# Fitting an antibody Fv to a phage endonuclease

A helix-borne tryptophan, touched by four heavy-chain residues of the starting antibody, was the landmark of this site on an endonuclease from unclassified Caudoviricetes. All structures and binding effects were computed, not measured.

Target: MKPQIRRSKSSDNPLEKQEGMALTSWVRSHYPEALFAHVANEGQERKIAEGLVPGYPDYTLDEARGGYFGLRIELKRRKGGKLSDNQKDIAVKLLNNGYVWTACRGFPEAKAIIQWYMSMSKTVPLNVNPESEIPITSLSHN

Starting Fv: VH: QVQLQESGPGLVKPSQTLSLTCSFSGFSLSNFYSIVGWIRQPSGKGLEWLAHIYFNGNAHYNPSLKSRLTISKDTSKNQVSLKITSVTAADTAVYFCAHRLFTDDAYDYWGQGTLVTVSS VL: DIQMTQSTSSLSASVGDRVTITCRASQSIDYFLNWYQQKPGKAVKLLIYYADELYSGVPSRFSGSGSGTDYTLTISSLQQEDFATYFCQQNYGLPTTFGQGTKLEIK

The predicted pose of the binder on its target:
């Protein structure tokens, strides 16, 4: 049986920004220690030359879980959202590099994915002390 | 047609381990679409969510019972199991298993429940 | 944990009545609220999900509304088969939690 994907409620089709604000508030409330960030991924050619990547996922969850290095979320409106060719190309690269990538139709789908992702055990990282292996103090003393 | 049915021991003595099995049909846990959860109801009281399990075997547990609970699945048999260790009279309840969709956190199909009594 | 309160444990009504059942969350739950119907000897039935979405096969006399912390289930014209216990559930946070139930009885 294929699952029924139930549409979100009383607002017919909230703006993507409204969905992102609800998602961000929810993540900060339920996973306050998680590194969850919105990534600028739209802009003109000057910003692209500065390193902005069109089609990069809207959100990163930098939590290593279940053998994955992190979660990447493309947030779409609940209705009418489609993946661009840039988004598809980047998704393949992320998946091949050990990230979970997903497109979510609104905050409810993103919430479900994050709850699932955070149910996996933390991946044991390399035991790296930044002061012993990456000389952060040399960068901060200049 | 989605159907779920609980089976359990009926009577369990205090300090023992309670083992429950949910047998289901009409969906599979081989992919991410479906989730199975366990909910209990003491006589004349409200419902208490216990745990749910994802397609990949990972789970969330109610923290009020977390160290006592283990949920697991056998995808090929269409079964989900729940174990509760060190039971007391407070664990006497009707136990339900239920289905929900991955993206819709409502339990849309429930079993009829199985009564478990914890008594000396 | 998010506590769900149904302040009315029992409600008497007659066939044809409009009935409203309320549910209050201890914090805002952003429409992540579901309504269920429970009858003795029967499987629990989902009625409403995501605050106001009617589940497939549920009669249109059932409706949900609310926002923030306050949510309601309404039965617009009560039928004989609607005498049952109704409970709400939040699924904004884990653990998901249920109200204590409101029993709807024949007046």

Antibody residues carry H: or L: for the heavy or light chain, target residues have no prefix, and numbering is sequential along each chain. Initially, H:Y54, H:F55, H:N56 and H:F102 surrounded W116, while L:F32 lay against F107, P108 and K111, and L:Y92 against W26 and H30. Each design was compared with its parent sequence, the best so far, and only improvements were carried forward.

## Design 1: H:L101F, L:F32W

In the H:L101F, L:F32W variant, predicted recognition of the target was far poorer. No reliable pose emerged. The larger indole may not have fitted where L:F32 met F107, P108 and K111, although enlarging H:L101, which had no stable contact, could also have disturbed CDR-H3.

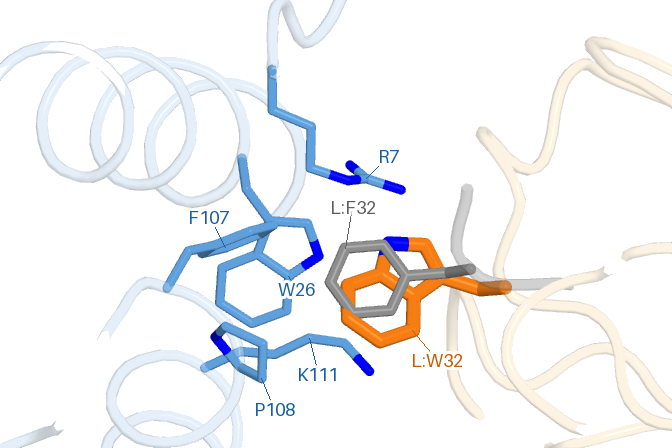
L:F32W near F107, P108 and K111, with the old side chain gray, the new one orange and target residues blue. In every panel, a dashed line is a polar contact in that particular model; the description keeps to bonds found in a majority of the models.

## Design 2: H:Y33R, H:N56D

Under H:Y33R and H:N56D, the modelled interface became stronger, and both mutations entered the parent sequence. Aspartate kept asparagine's hydrogen bond to W116, and its charge might have made it a better acceptor. Neither residue at H:33 held a contact, and H:N58 lost its bond to the S119 backbone, so the contacts left the gain unexplained.

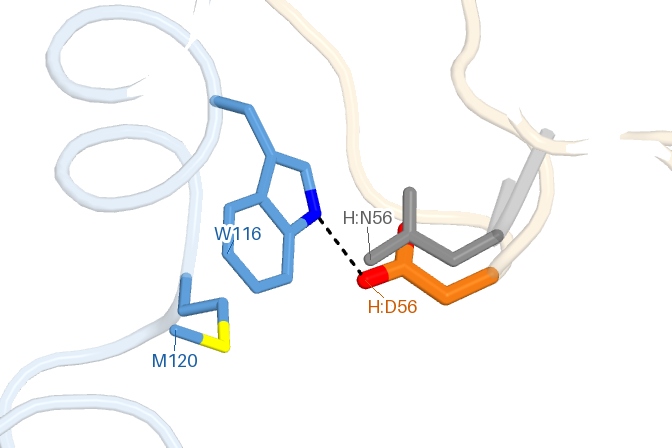
H:N56D beside W116 and M120.

## Design 3: L:Y31W, L:F32R

Against the target, the L:Y31W, L:F32R variant was predicted to perform far worse than the parent sequence. It could not be placed reliably. L:Y31 had rested on R7, and replacing the neighbouring L:F32 ring with a positive charge near K111 plausibly cost packing and added repulsion.

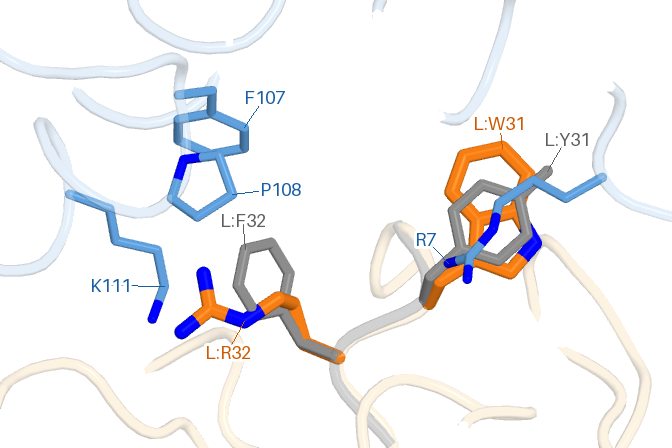
L:Y31W and L:F32R overlaid on the parent pose near R7, F107 and K111.

## Design 4: H:F55S, L:Y50H, L:Y92V

For the H:F55S, L:Y50H, L:Y92V variant, predicted binding was about unchanged. H:S55 gave up W116, and L:H50 lost the hydrogen bond to R78. L:V92 shed the packing on W26, H30 and F107 but still bonded to W26 through its backbone. New contacts, including H:F32 on W116 and an H:D105 salt bridge to K111, may have compensated.

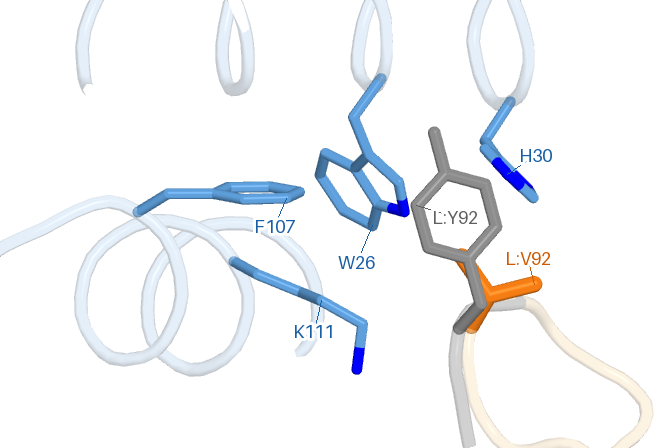
L:Y92V beside W26, H30 and F107.

## Design 5: L:Y31N, L:F32Y

Engagement of the target by the L:Y31N, L:F32Y variant waned sharply in the prediction. No dependable complex formed. Tyrosine added only a hydroxyl, perhaps too much for the space beside F107 and P108, but removing the L:Y31 ring from R7 could have contributed.

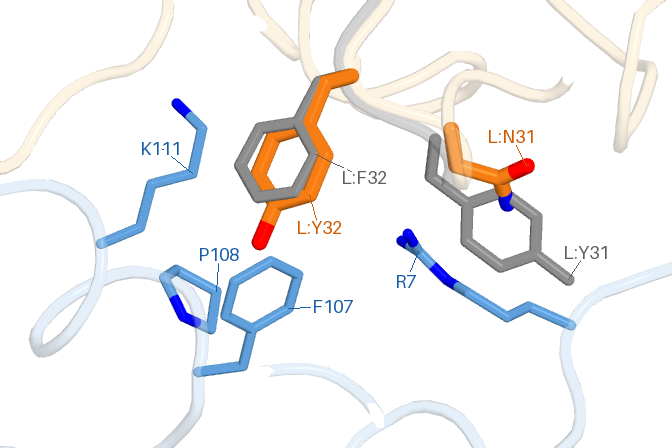
L:F32Y and L:Y31N overlaid on the parent pose near R7, F107 and P108.

## Design 6: H:D56E, H:T103V

With H:D56E and H:T103V, binding dropped steeply, per the model. The pose was uncertain. Glutamate's extra methylene may have misplaced the acceptor for W116, while valine removed a hydroxyl that lay on a side chain only grazing E109 and A112.

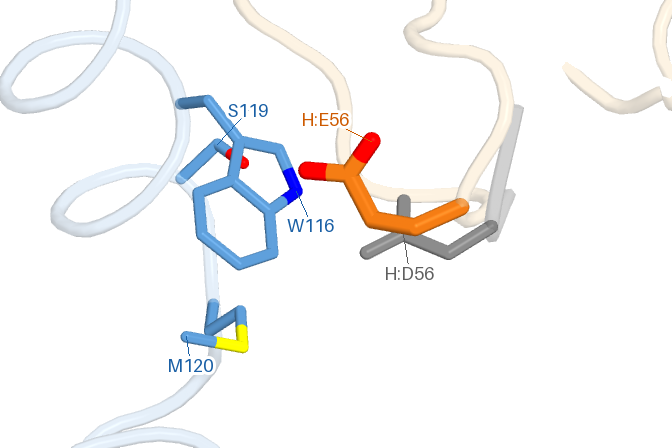
H:D56E overlaid on the parent pose near W116, S119 and M120.

## Design 7: H:H60Y, L:F32L, L:Y50D

In the H:H60Y, L:F32L, L:Y50D variant, computed recognition was much poorer. With no trustworthy pose, three possible losses could not be separated: the H:H60 bond to the Q115 backbone, the L:Y50 bond to R78, and the flat L:F32 surface against F107 and P108.

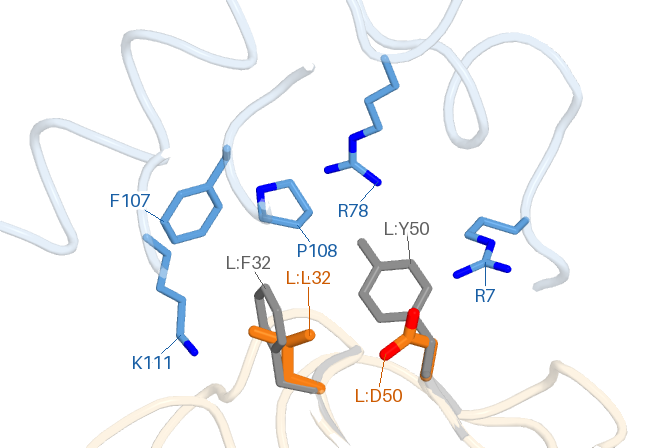
L:F32L and L:Y50D overlaid on the parent pose near R78, F107 and P108.

## Design 8: H:N58T, L:L94Q

Under H:N58T and L:L94Q, the predicted interface became weaker. Threonine still lay against S119 and M120, whereas L:Q94 exchanged packing on Q115 for a hydrogen bond to the target's Y31. The antibody shifted, H:Y54 and H:H60 left S119, and H:H60 lost its Q115 bond, apparently outweighing gains at K111 and H30.

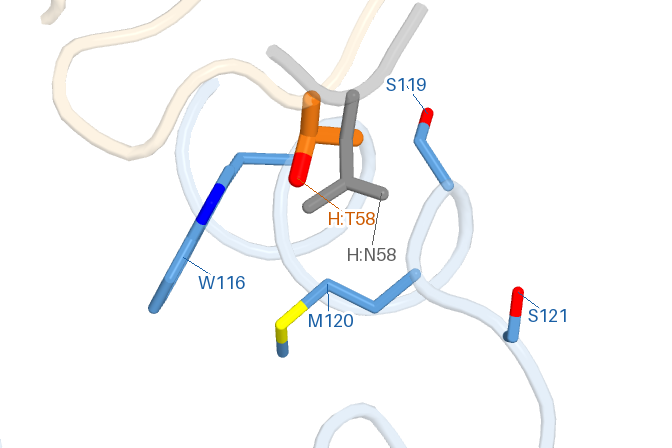
H:N58T beside S119 and M120.

## Design 9: H:F102Y, L:Y50L, L:D52E

The H:F102Y, L:Y50L, L:D52E variant performed on par with the parent sequence in the model. In a shifted pose, H:Y102 kept A112 and I113 but lost W116. L:L50 traded the R78 bond for nonpolar contact with P108, and neither acid at L:52 engaged steadily. Gains at E109 and K111 perhaps balanced the losses.

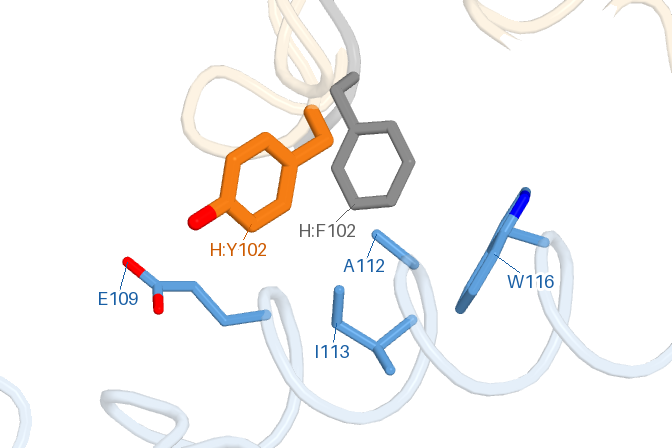
H:F102Y beside A112, I113 and W116.

## Design 10: H:Y54Q, H:N58W, H:D104I

For the H:Y54Q, H:N58W, H:D104I variant, predicted binding deteriorated severely. No convincing placement was found. Glutamine removed a ring from W116 and S119, and tryptophan may have crowded S119 and M120. H:D104 had made no lasting contact.

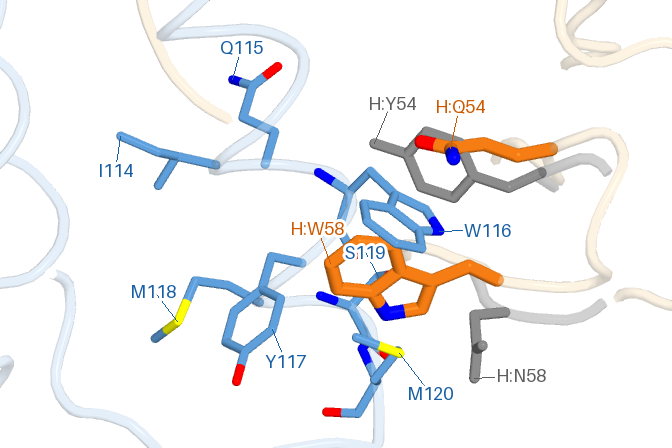
H:N58W and H:Y54Q overlaid on the parent pose near W116, S119 and M120.

## Design 11: L:D30Y, L:Y50W

Modelled engagement by the L:D30Y, L:Y50W variant stayed about the same. The pose moved, and L:Y30 settled against A22 and F107, which aspartate had only brushed. L:W50 covered K2, R78 and P108, and a bond from its backbone to K2 replaced the one to R78. More aromatic contact brought no clear benefit.

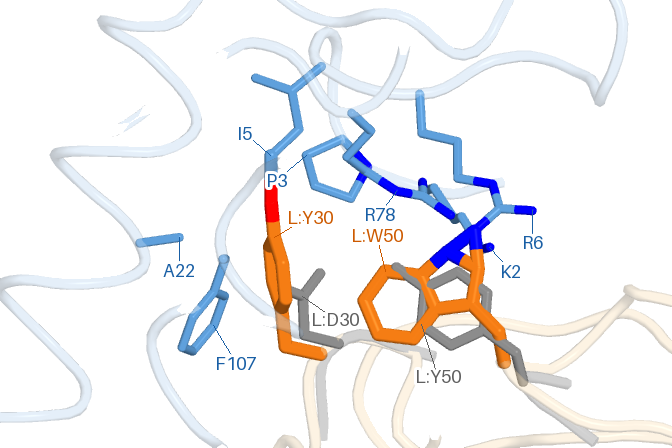
L:Y50W and L:D30Y among K2, A22, R78 and F107.

## Design 12: H:N31D, H:A59P, L:P95V

With H:N31D, H:A59P and L:P95V, binding held steady, per the model. Of these positions, only H:59 touched the target, skimming S119 before and after. L:L94 gained W26, H30 and the target's Y31 while H:H60 lost its Q115 bond and S119 packing, seemingly an even exchange.

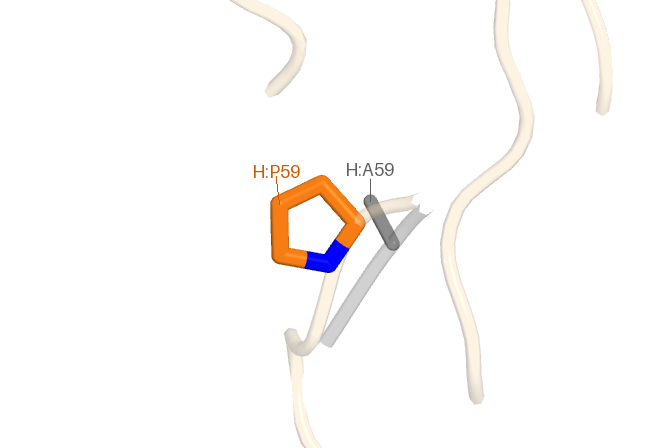
H:A59P, with no target residue close enough to draw.

## Design 13: H:N58S, L:N91S

In the H:N58S, L:N91S variant, predicted recognition was intact but no better. The small H:S58 stayed against S119 and M120 and added a hydrogen bond to S119. L:S91 kept the K111 bond, which used the antibody's backbone, and H:D105 gained a salt bridge to that lysine.

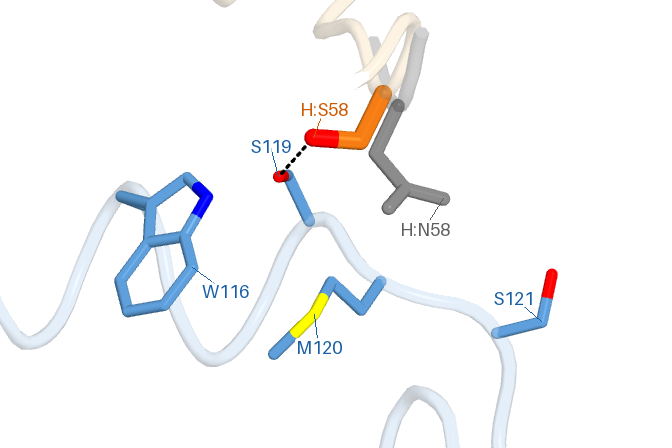
H:N58S beside S119 and M120.

## Design 14: L:Y31R, L:G93L, L:L94I

Under L:Y31R, L:G93L and L:L94I, the computed interface weakened. L:R31 lost tyrosine's contact with R7, possibly through charge repulsion. L:L93 made fuller contact with H30 than glycine had, but L:I94 loosened from Q115 and L:Y50 lost its R78 bond.

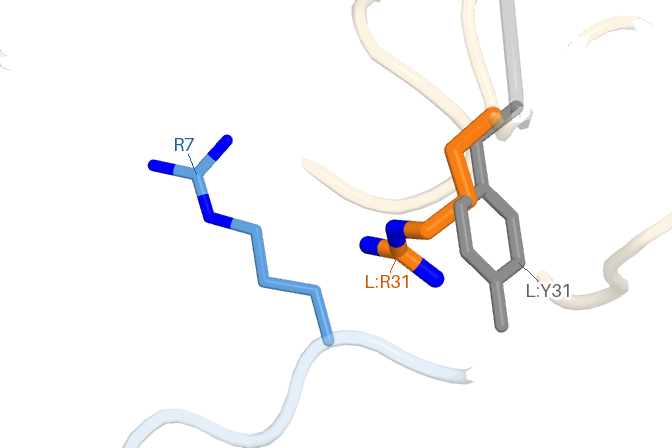
L:Y31R beside R7.

## Design 15: H:N58F, L:D30Y

The H:N58F, L:D30Y variant was predicted to perform far worse than the parent sequence. Its pose was unresolved. Because L:D30Y had been tolerated in design 11, the likelier cause was the bulky ring at H:58, where asparagine had fitted against S119 and M120.

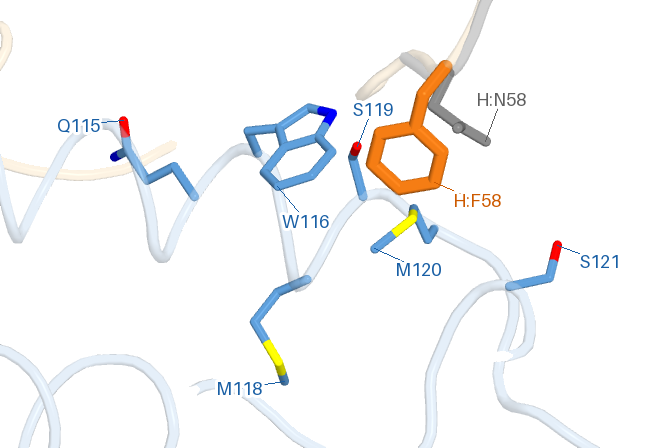
H:N58F overlaid on the parent pose near W116, S119 and M120.

## Design 16: H:F102M, H:T103S, L:G93S

For the H:F102M, H:T103S, L:G93S variant, predicted binding improved, and it became the parent sequence. Methionine retained A112, I113 and W116, H:S103 remained peripheral, and L:S93 turned a glancing contact with H30 into a hydrogen bond.

The pose shifted, bringing H:F32 onto I113 and W116 and letting H:R33 bond to T102, although H:H60 and L:Y50 lost their bonds to Q115 and R78. Flexible methionine may have allowed this resettling, but no mutation was tested alone.

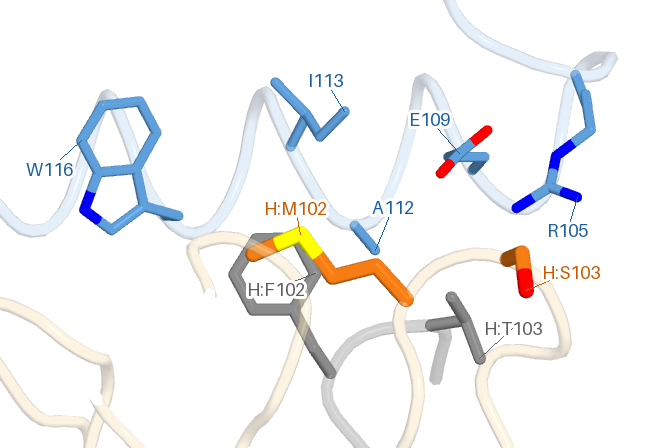
H:F102M and H:T103S beside E109, A112, I113 and W116.

## Design 17: H:D56N, H:D104L, L:Y31G

Predicted engagement by the H:D56N, H:D104L, L:Y31G variant persisted about unchanged. Asparagine met W116 as aspartate had, suggesting that the charge was dispensable, and H:104 still had no stable contact. Glycine forfeited L:Y31's packing and hydrogen bonds at R7 and K9, while H:N58 regained its bond to the S119 backbone.

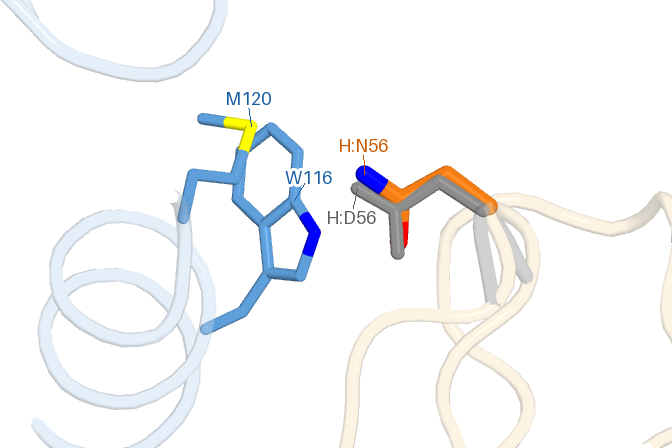
H:D56N beside W116 and M120.

## The resulting Fv

Design 16 was the best overall, with far better predicted binding than the start. It carried H:Y33R, H:N56D, H:F102M, H:T103S and L:G93S.

Final Fv: VH: QVQLQESGPGLVKPSQTLSLTCSFSGFSLSNFRSIVGWIRQPSGKGLEWLAHIYFDGNAHYNPSLKSRLTISKDTSKNQVSLKITSVTAADTAVYFCAHRLMSDDAYDYWGQGTLVTVSS VL: DIQMTQSTSSLSASVGDRVTITCRASQSIDYFLNWYQQKPGKAVKLLIYYADELYSGVPSRFSGSGSGTDYTLTISSLQQEDFATYFCQQNYSLPTTFGQGTKLEIK

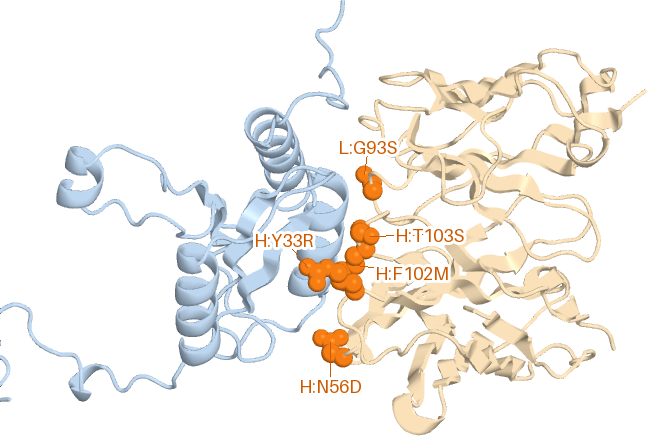
The final complex, with the target pale blue, the antibody pale orange and mutated side chains as orange spheres.

## What the target wanted

The predictions favored a nonpolar cover over A112, I113 and W116, supplied by H:M102 and the rings of H:F32, H:Y54 and H:F55, with a short acceptor, aspartate or asparagine, at H:56. Nearby, H:R33 paired with E109 and H:D105 with K111. On the light chain, they favored phenylalanine at L:32 against F107, P108 and K111, backbone bonds from L:91 and L:92, and possibly a small hydroxyl side chain at L:93 for H30. L:50 accepted several side chains.

Mutations always came in groups, so the cautions remained inferences. The predictions argued most consistently against replacing L:F32 or putting a large aromatic at H:58, where asparagine or serine fitted, and more tentatively against lengthening H:56 or placing a positive charge at L:31, beside R7.